Researcher: The target is a putative N-acetyltransferase from Actinoplanes, possibly just one domain of it, and the design is a 66-residue minibinder.

Target sequence: MGVGGERIGTQTVVRPARVGDLDAVAGVHVAARNGVLRDVQSAAQLAARAVVVRGAYVPAILGDPGRELLVAEHDGEVVGMALIGPPHDPAADVTRIGELWQIQVRPDHQGRGVGQALHRVCADSWRRRGLRTAHAEVWEANAGARRFYDRLGYRFDRRTRPAYGDTWFARLVRDVPW

Starting design: MSKSEYKFFLKFVKFLVKEIKKEIKEKGEDKKEEILNQWANIIFGDGLLPESDREKFKKEVKKYLN

Backbone model:
Amino acid sequence: MGVGGERIGTQTVVRPARVGDLDAVAGVHVAARNGVLRDVQSAAQLAARAVVVRGAYVPAILGDPGRELLVAEHDGEVVGMALIGPPHDPAADVTRIGELWQIQVRPDHQGRGVGQALHRVCADSWRRRGLRTAHAEVWEANAGARRFYDRLGYRFDRRTRPAYGDTWFARLVRDVPW
Amino acid sequence: MSKSEYKFFLKFVKFLVKEIKKEIKEKGEDKKEEILNQWANIIFGDGLLPESDREKFKKEVKKYLN
């Protein structure tokens, strides 16, 4: 029985994704990203992105040996997903650095510790692999994601790249406990 | 790029060639570069592939668009 106040991660199960999860994973990704991007992308752009996610991205990431795809279940529903893989930076030492490629939570389940639960499993996987540093990217205008990464101890490492319009993505880094 | 990363990369190229050909047919050959850039912005803006692969991606897709 839960106590009063916010519950974080206690009823969320994080596990490896299966083939049967792929539609739900795509749905989570599309819904979460639409919530972030609808003020800077047209309806046509959002629809095109959904086509790529459903048709190419999600099918390709399951079972790829360089990546680990996780789902978060709440009451038997897939409500979140995370993907870890090699660093995006070609200069990064792949034997020491891992990257959080995606972490997405259904909009109606955000703010409830699902992302934190997903990330804990990612961090455990990085530690088991002997990685020392985690990389992530955040769009500067995504305030929710910035708060999430800040709470988890990520910090800006002064690398940016162009994003939407005159905004940018910031690279974030966090030490992996060893 | 490792063999595994290249295989992952090519899955995107093969999928997008089909989608881009469809859109060129609908909108015209004079829109080809615009269409390719729009798809690249979607893929690389969301970090579905690393930004460093953007130019290689566009080059590979163009090979199949003729």

What is the site like?

Modeller: The target offers a largely nonpolar helical stretch from A48 to I61, with charged and aromatic residues nearby, including R33, R67, H88, W101 and R161. The binder meets it with three helices and a loop. Every structure and binding outcome here is a computer prediction, not a measurement.

Researcher: The binder's F15, in helix 1, lies against the target's V51, G55 and A56. What is the expected outcome of swapping F to Y at position 15?

Modeller: Probably diminished binding, so the starting design stays. Tyrosine still touches the target's G55 and A56 but loses V51. The added hydroxyl brings length and polarity, which may suit this nonpolar surface poorly.

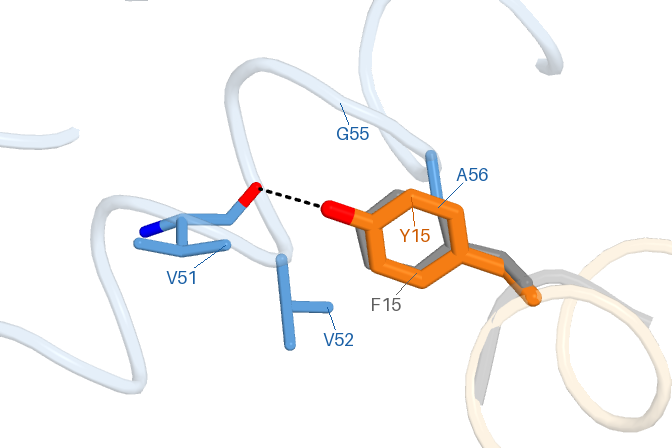
F to Y at position 15 near the target's V51, G55 and A56, with the old side chain gray, the new one orange and target residues blue. In every panel, a dashed line is a polar contact in that particular model; the description keeps to bonds found in a majority of the models.

Researcher: The binder's loop residue G47 only grazes the target's Y57, H88, Q102 and R161. How does G to T at position 47 affect recognition?

Modeller: Predicted recognition suffers badly. Threonine reaches the target's W101, but the binder repositions and its F8 leaves the target's A60, I61 and R67. The loop may need glycine's small size or backbone freedom.

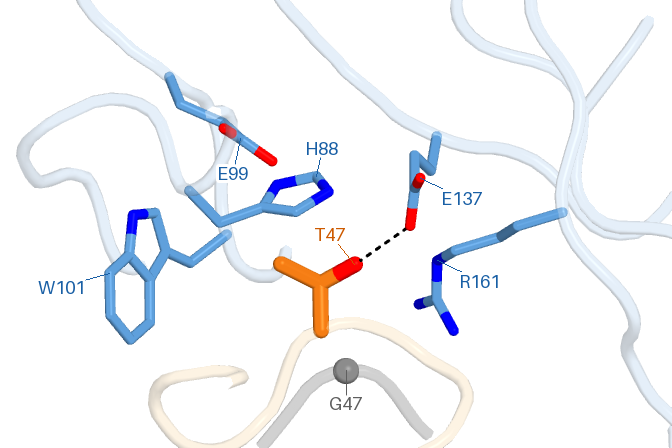
G to T at position 47, with the target's H88, W101 and R161.

Researcher: In the binder's helix 3, E51 rests against the target's R161 and forms a salt bridge with it. Does E to Y at position 51 hold the target more firmly?

Modeller: No, far less firmly in the prediction. Tyrosine touches the target's H88 and R161, but the salt bridge is gone and the binder sits differently. An aromatic contact apparently cannot replace the charge pairing.

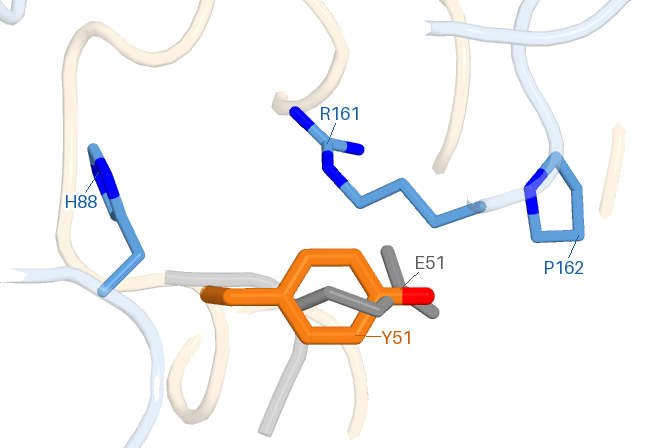
E to Y at position 51, with the target's H88, R161 and P162.

Researcher: The binder's W39, in helix 2, covers the target's A48 and V52. Should I worry about W to Y at position 39?

Modeller: No, it seems to leave predicted binding alone, and the swap is not kept. Tyrosine holds on to the target's V52 but not A48, while the binder's F12 and F15 pick up the target's A60. A smaller aromatic ring appears sufficient here.

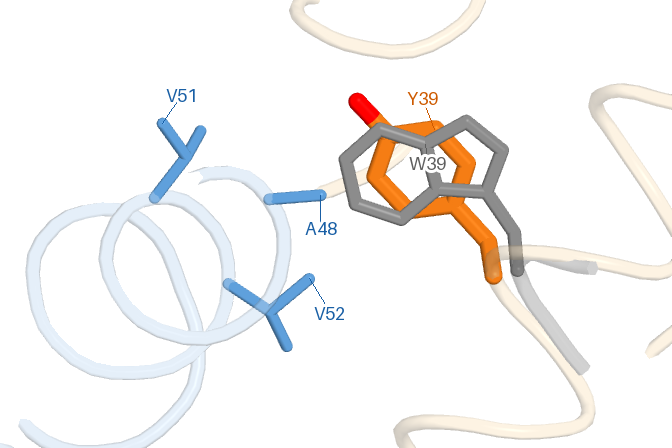
W to Y at position 39, with the target's A48, V51 and V52.

Researcher: Also in helix 2, the binder's I43 just brushes the target's V52. Does I to Y at position 43 make the binder stickier?

Modeller: No, it is predicted to be much less sticky. Tyrosine makes fuller contact with the target's V52, yet the binder moves and its F8 loses the target's A60, I61 and R67. The bulky ring probably gains its contact at the expense of the overall fit.

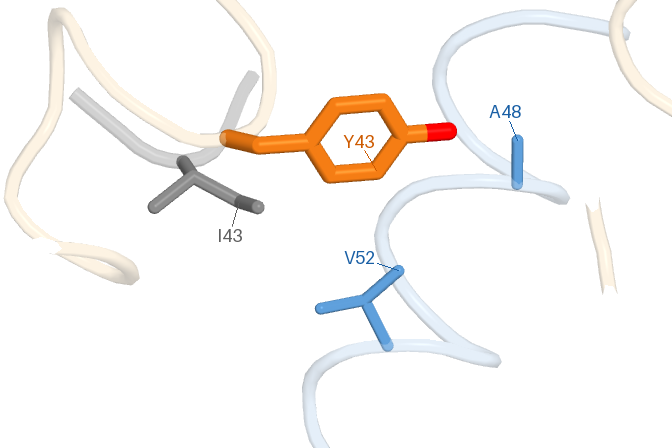
I to Y at position 43, with the target's A48 and V52.

Researcher: The binder's L16, in helix 1, also meets the target's V52. Would the mutant with L to Y at position 16 outcompete the best design so far?

Modeller: No, it is expected to lose by a wide margin. Tyrosine only skims the target's V51, and the binder again settles elsewhere, displacing its F8. The space beside the target's V52 may be too tight for the ring.

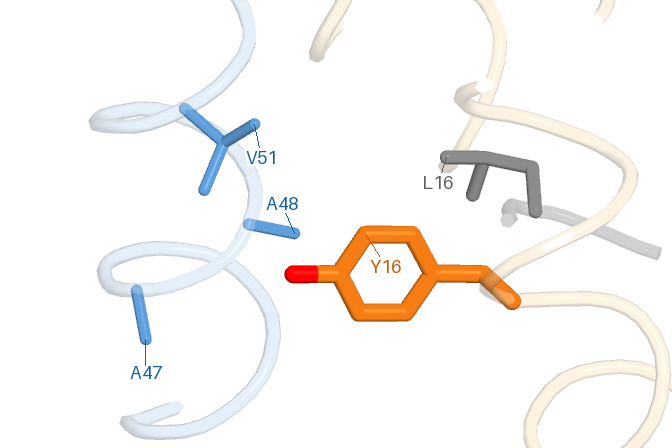
L to Y at position 16, with the old binder laid onto the new pose, near the target's A47, A48 and V51.

Researcher: The binder's F8 itself nestles among the target's A60, I61, D64 and R67. What should I expect from F to H at position 8?

Modeller: Probably greatly diminished binding. Histidine finds no lasting contact, and as the binder moves, its F12 loses the target's Y57 and its F15 loses G55 and A56. A smaller, more polar ring seems unable to anchor helix 1.

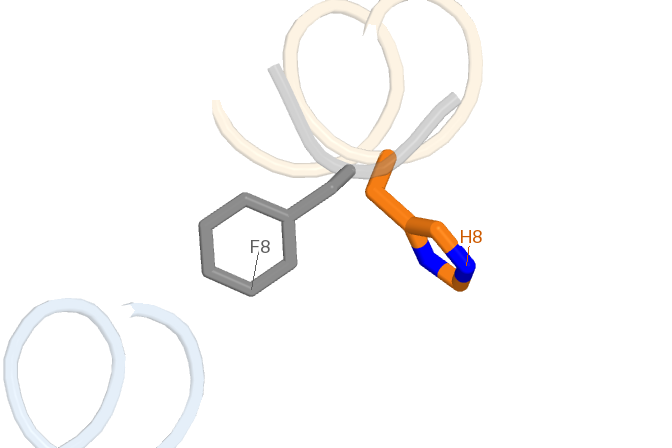
F to H at position 8, with the old binder laid onto the new pose and no target residue close enough to draw.

Researcher: That same phenylalanine has the target's R67 among its neighbours. What does F to D at position 8 do to recognition?

Modeller: Predicted recognition suffers severely, and no reliable bound arrangement emerges, so there are no contacts to read. Aspartate could in principle pair with the target's R67, but it also brings charge near D64 and I61. Both swaps suggest this position needs a large hydrophobic side chain.

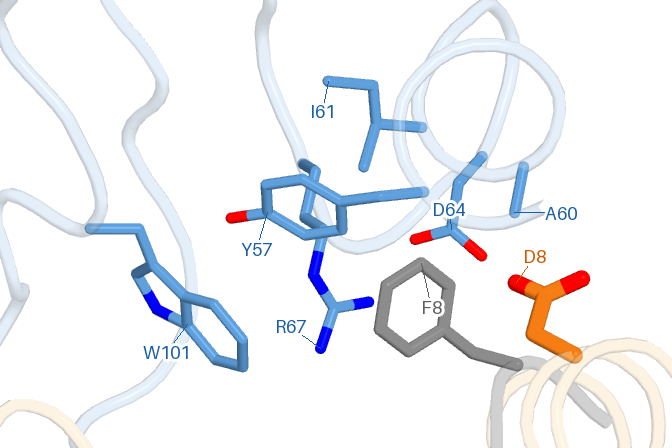
F to D at position 8, laid onto the earlier design's pose, with the target's Y57, A60, I61, D64 and R67.

Researcher: The binder's E5 forms a salt bridge with the target's R67 but sits near the like charge of D64. Is the target bound more firmly with E to A at position 5?

Modeller: No, the modelled grip is far weaker. Alanine has no stable contact, the binder slides, and its F8 leaves its usual site. The attraction to the target's R67 likely outweighs any repulsion from D64.

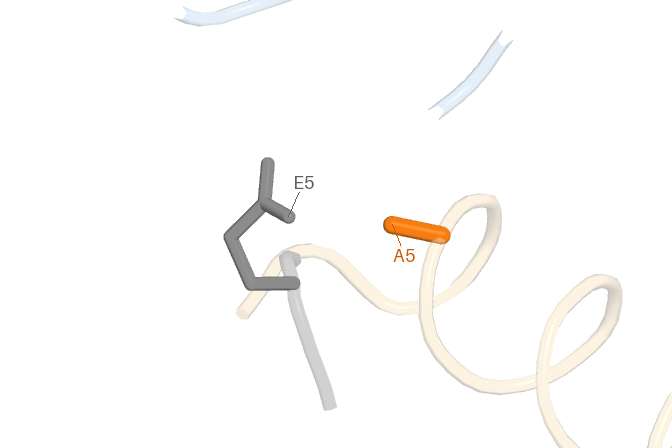
E to A at position 5, with the old binder laid onto the new pose and no target residue close enough to draw.

Researcher: The binder's K11 has only a glancing contact with the target's A60. Could K to L at position 11 wreck binding?

Modeller: Yes, binding is predicted to worsen sharply. Leucine makes no consistent contact, the binder's F8 loses the target's A60 and I61, and its F12 loses Y57. The lysine's own slight contact doesn't explain so large an effect.

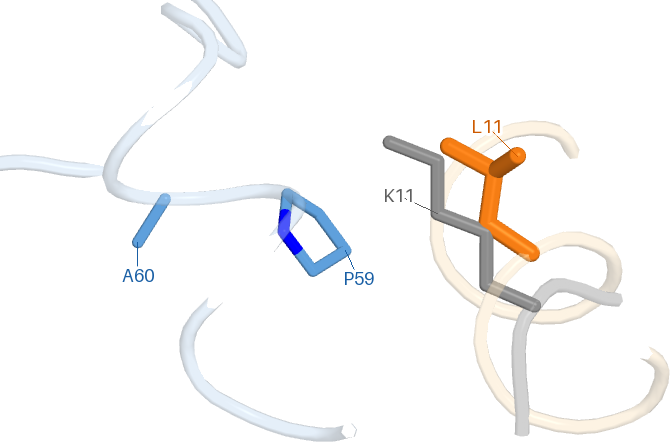
K to L at position 11, with the target's P59 and A60.

Researcher: In the binder's loop, L48 leans on the target's Y57. Is the binder stickier with L to M at position 48?

Modeller: Yes, it is predicted to be stickier, and this mutant becomes the best design so far. Methionine touches the target's V52 as well as Y57, perhaps because its longer, unbranched chain can bend to fit. The binder's G47 gains a backbone hydrogen bond to the target's H88, though its G45 loses one to Y164, and its L16 and E19 lose their contacts with V52 and V51.

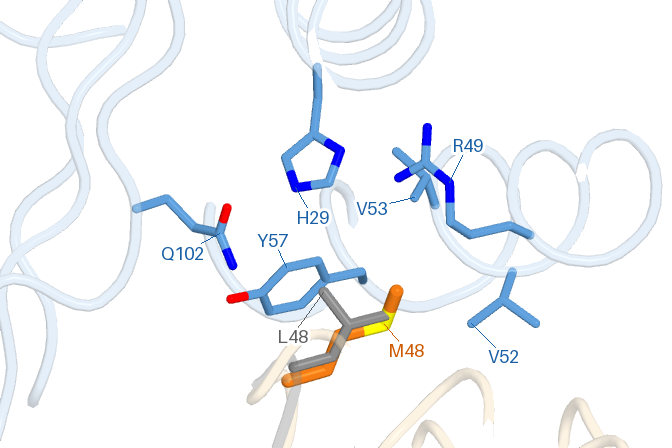
L to M at position 48, with the target's V52, V53 and Y57.

Researcher: With M48 in place, the binder's D46 forms salt bridges with the target's R33 and R49, lies along R49, and makes a backbone hydrogen bond to Q102. Would D to E at position 46 outcompete that design?

Modeller: Plausibly not; they look evenly matched in the prediction, so aspartate stays. Glutamate keeps those contacts except the salt bridge with the target's R49, and the binder's P50 loses the target's W101. Neither loss seems to cost much.

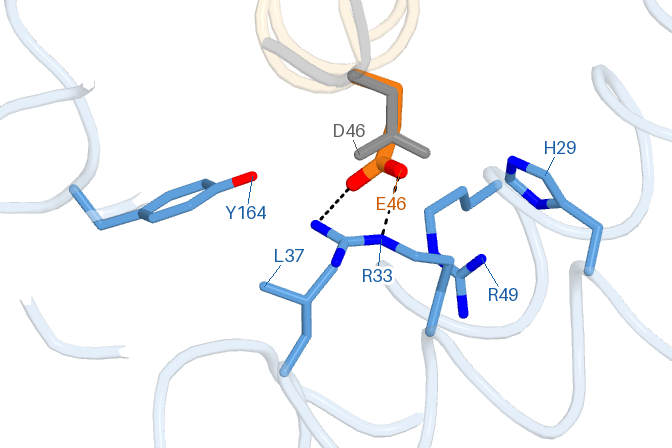
D to E at position 46, with the target's R33, R49 and Y164.

Researcher: And what is the expected outcome of D to G at position 46, which removes the side chain facing those arginines?

Modeller: Probably unchanged binding, and aspartate again stays. The salt bridges vanish, leaving only the backbone hydrogen bond to the target's Q102. These charge pairs apparently add little overall, perhaps because forming them means giving up favorable contact with water.

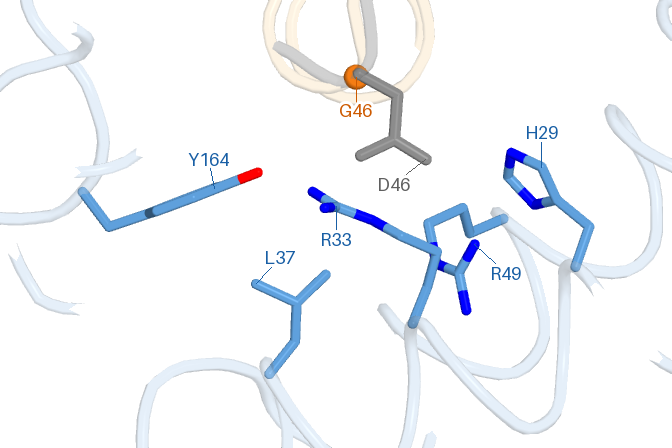
D to G at position 46, with the target's H29, R33 and R49.

Researcher: Back in helix 1, the binder's F15 still touches the target's V51, G55 and A56. How does F to L at position 15 affect recognition?

Modeller: Predicted recognition improves, so this mutant, carrying both L15 and M48, is now the best design so far. Leucine sits against the target's A56, P59 and A60. The binder's E5 gains the target's P86 and is no longer close to D64, its F12 gains A60, and its L16 regains V52, although its G47 loses the bond to H88. Since tyrosine fares worse here, a smaller nonpolar side chain may let the helix settle better.

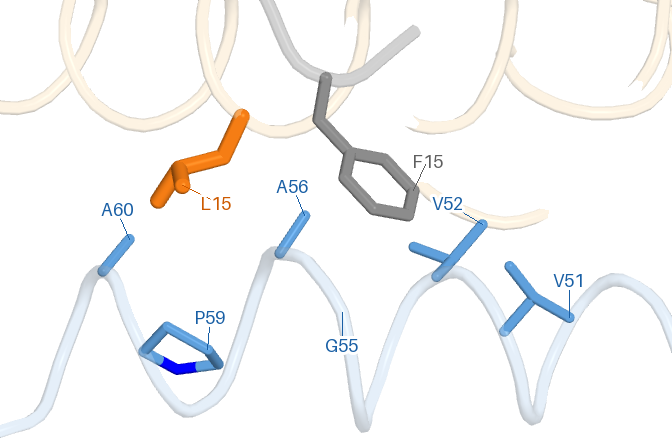
F to L at position 15, with the target's V51, G55, A56, P59 and A60.

Researcher: The binder's loop residue L49 makes only faint contact with the target's H88 and W101. Does L to I at position 49 give a firmer hold?

Modeller: No, the predicted hold is far weaker, with no dependable placement on the target. Those faint contacts don't account for it. Isoleucine branches closer to the backbone, which might disturb the loop's shape.

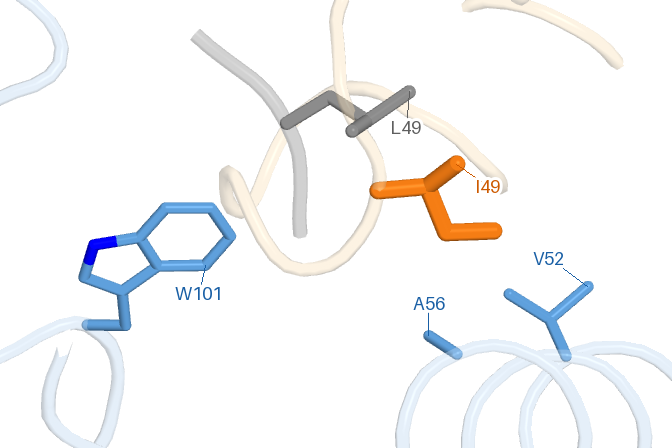
L to I at position 49, with the target's V52, A56 and W101.

Researcher: The binder's E5 now touches the target's P86 and still pairs with R67. Is E to D at position 5 a cause for concern?

Modeller: No, predicted binding stays about the same, and glutamate is retained. Aspartate loses the target's P86 but keeps the salt bridge with R67, while the binder's I43 gains V52. Set beside the alanine mutant, this suggests that charge matters more here than length.

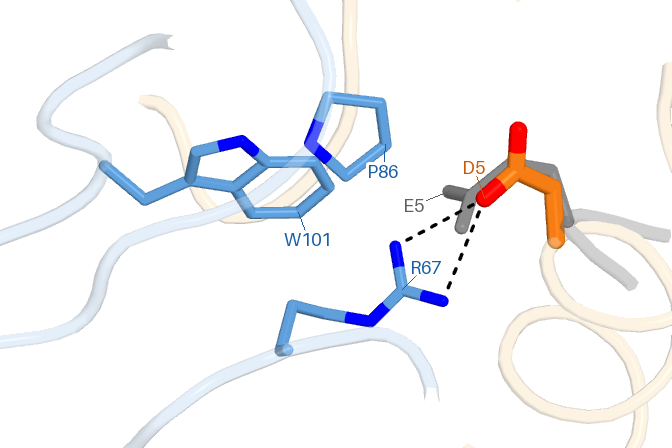
E to D at position 5, with the target's R67, P86 and W101.

Researcher: Which design comes out best overall?

Modeller: The one with L to M at position 48 and F to L at position 15. It is predicted to bind far better than the starting design, with a confidently modelled interface.

Final design: MSKSEYKFFLKFVKLLVKEIKKEIKEKGEDKKEEILNQWANIIFGDGMLPESDREKFKKEVKKYLN

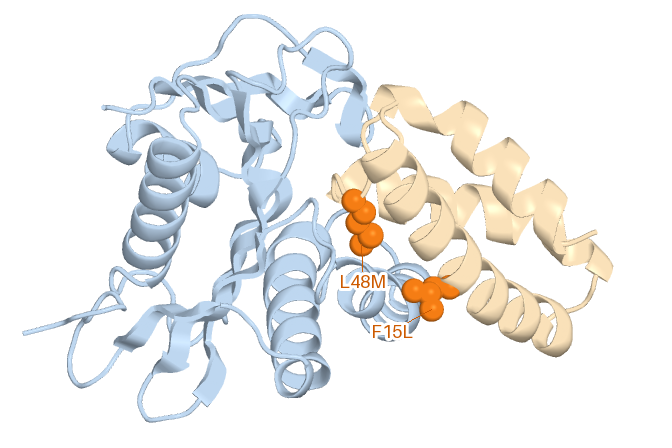
The whole final complex, with the target pale blue, the binder pale orange and the side chains that differ from the start as orange spheres.

Researcher: So what does this target want from a binder?

Modeller: The predictions favor a hydrophobic face along the target's helix, with acidic partners for particular arginines. On the binder, that means phenylalanine at 8 against the target's A60 and I61, compact leucine at 15 over A56, P59 and A60, and flexible methionine at 48 against V52 and Y57. Binder position 5 needs glutamate or aspartate for the target's R67, and glutamate at 51 suits R161. Binder position 39 accepts tryptophan or tyrosine, and 46 can lose its charge.

The predictions disfavor polar replacements at binder position 8 and tyrosine at 15, 16, 43 or 51. They also favor leaving the binder's K11, G47 and L49 alone: these scarcely touch the target, yet the swap at each brings a large predicted loss.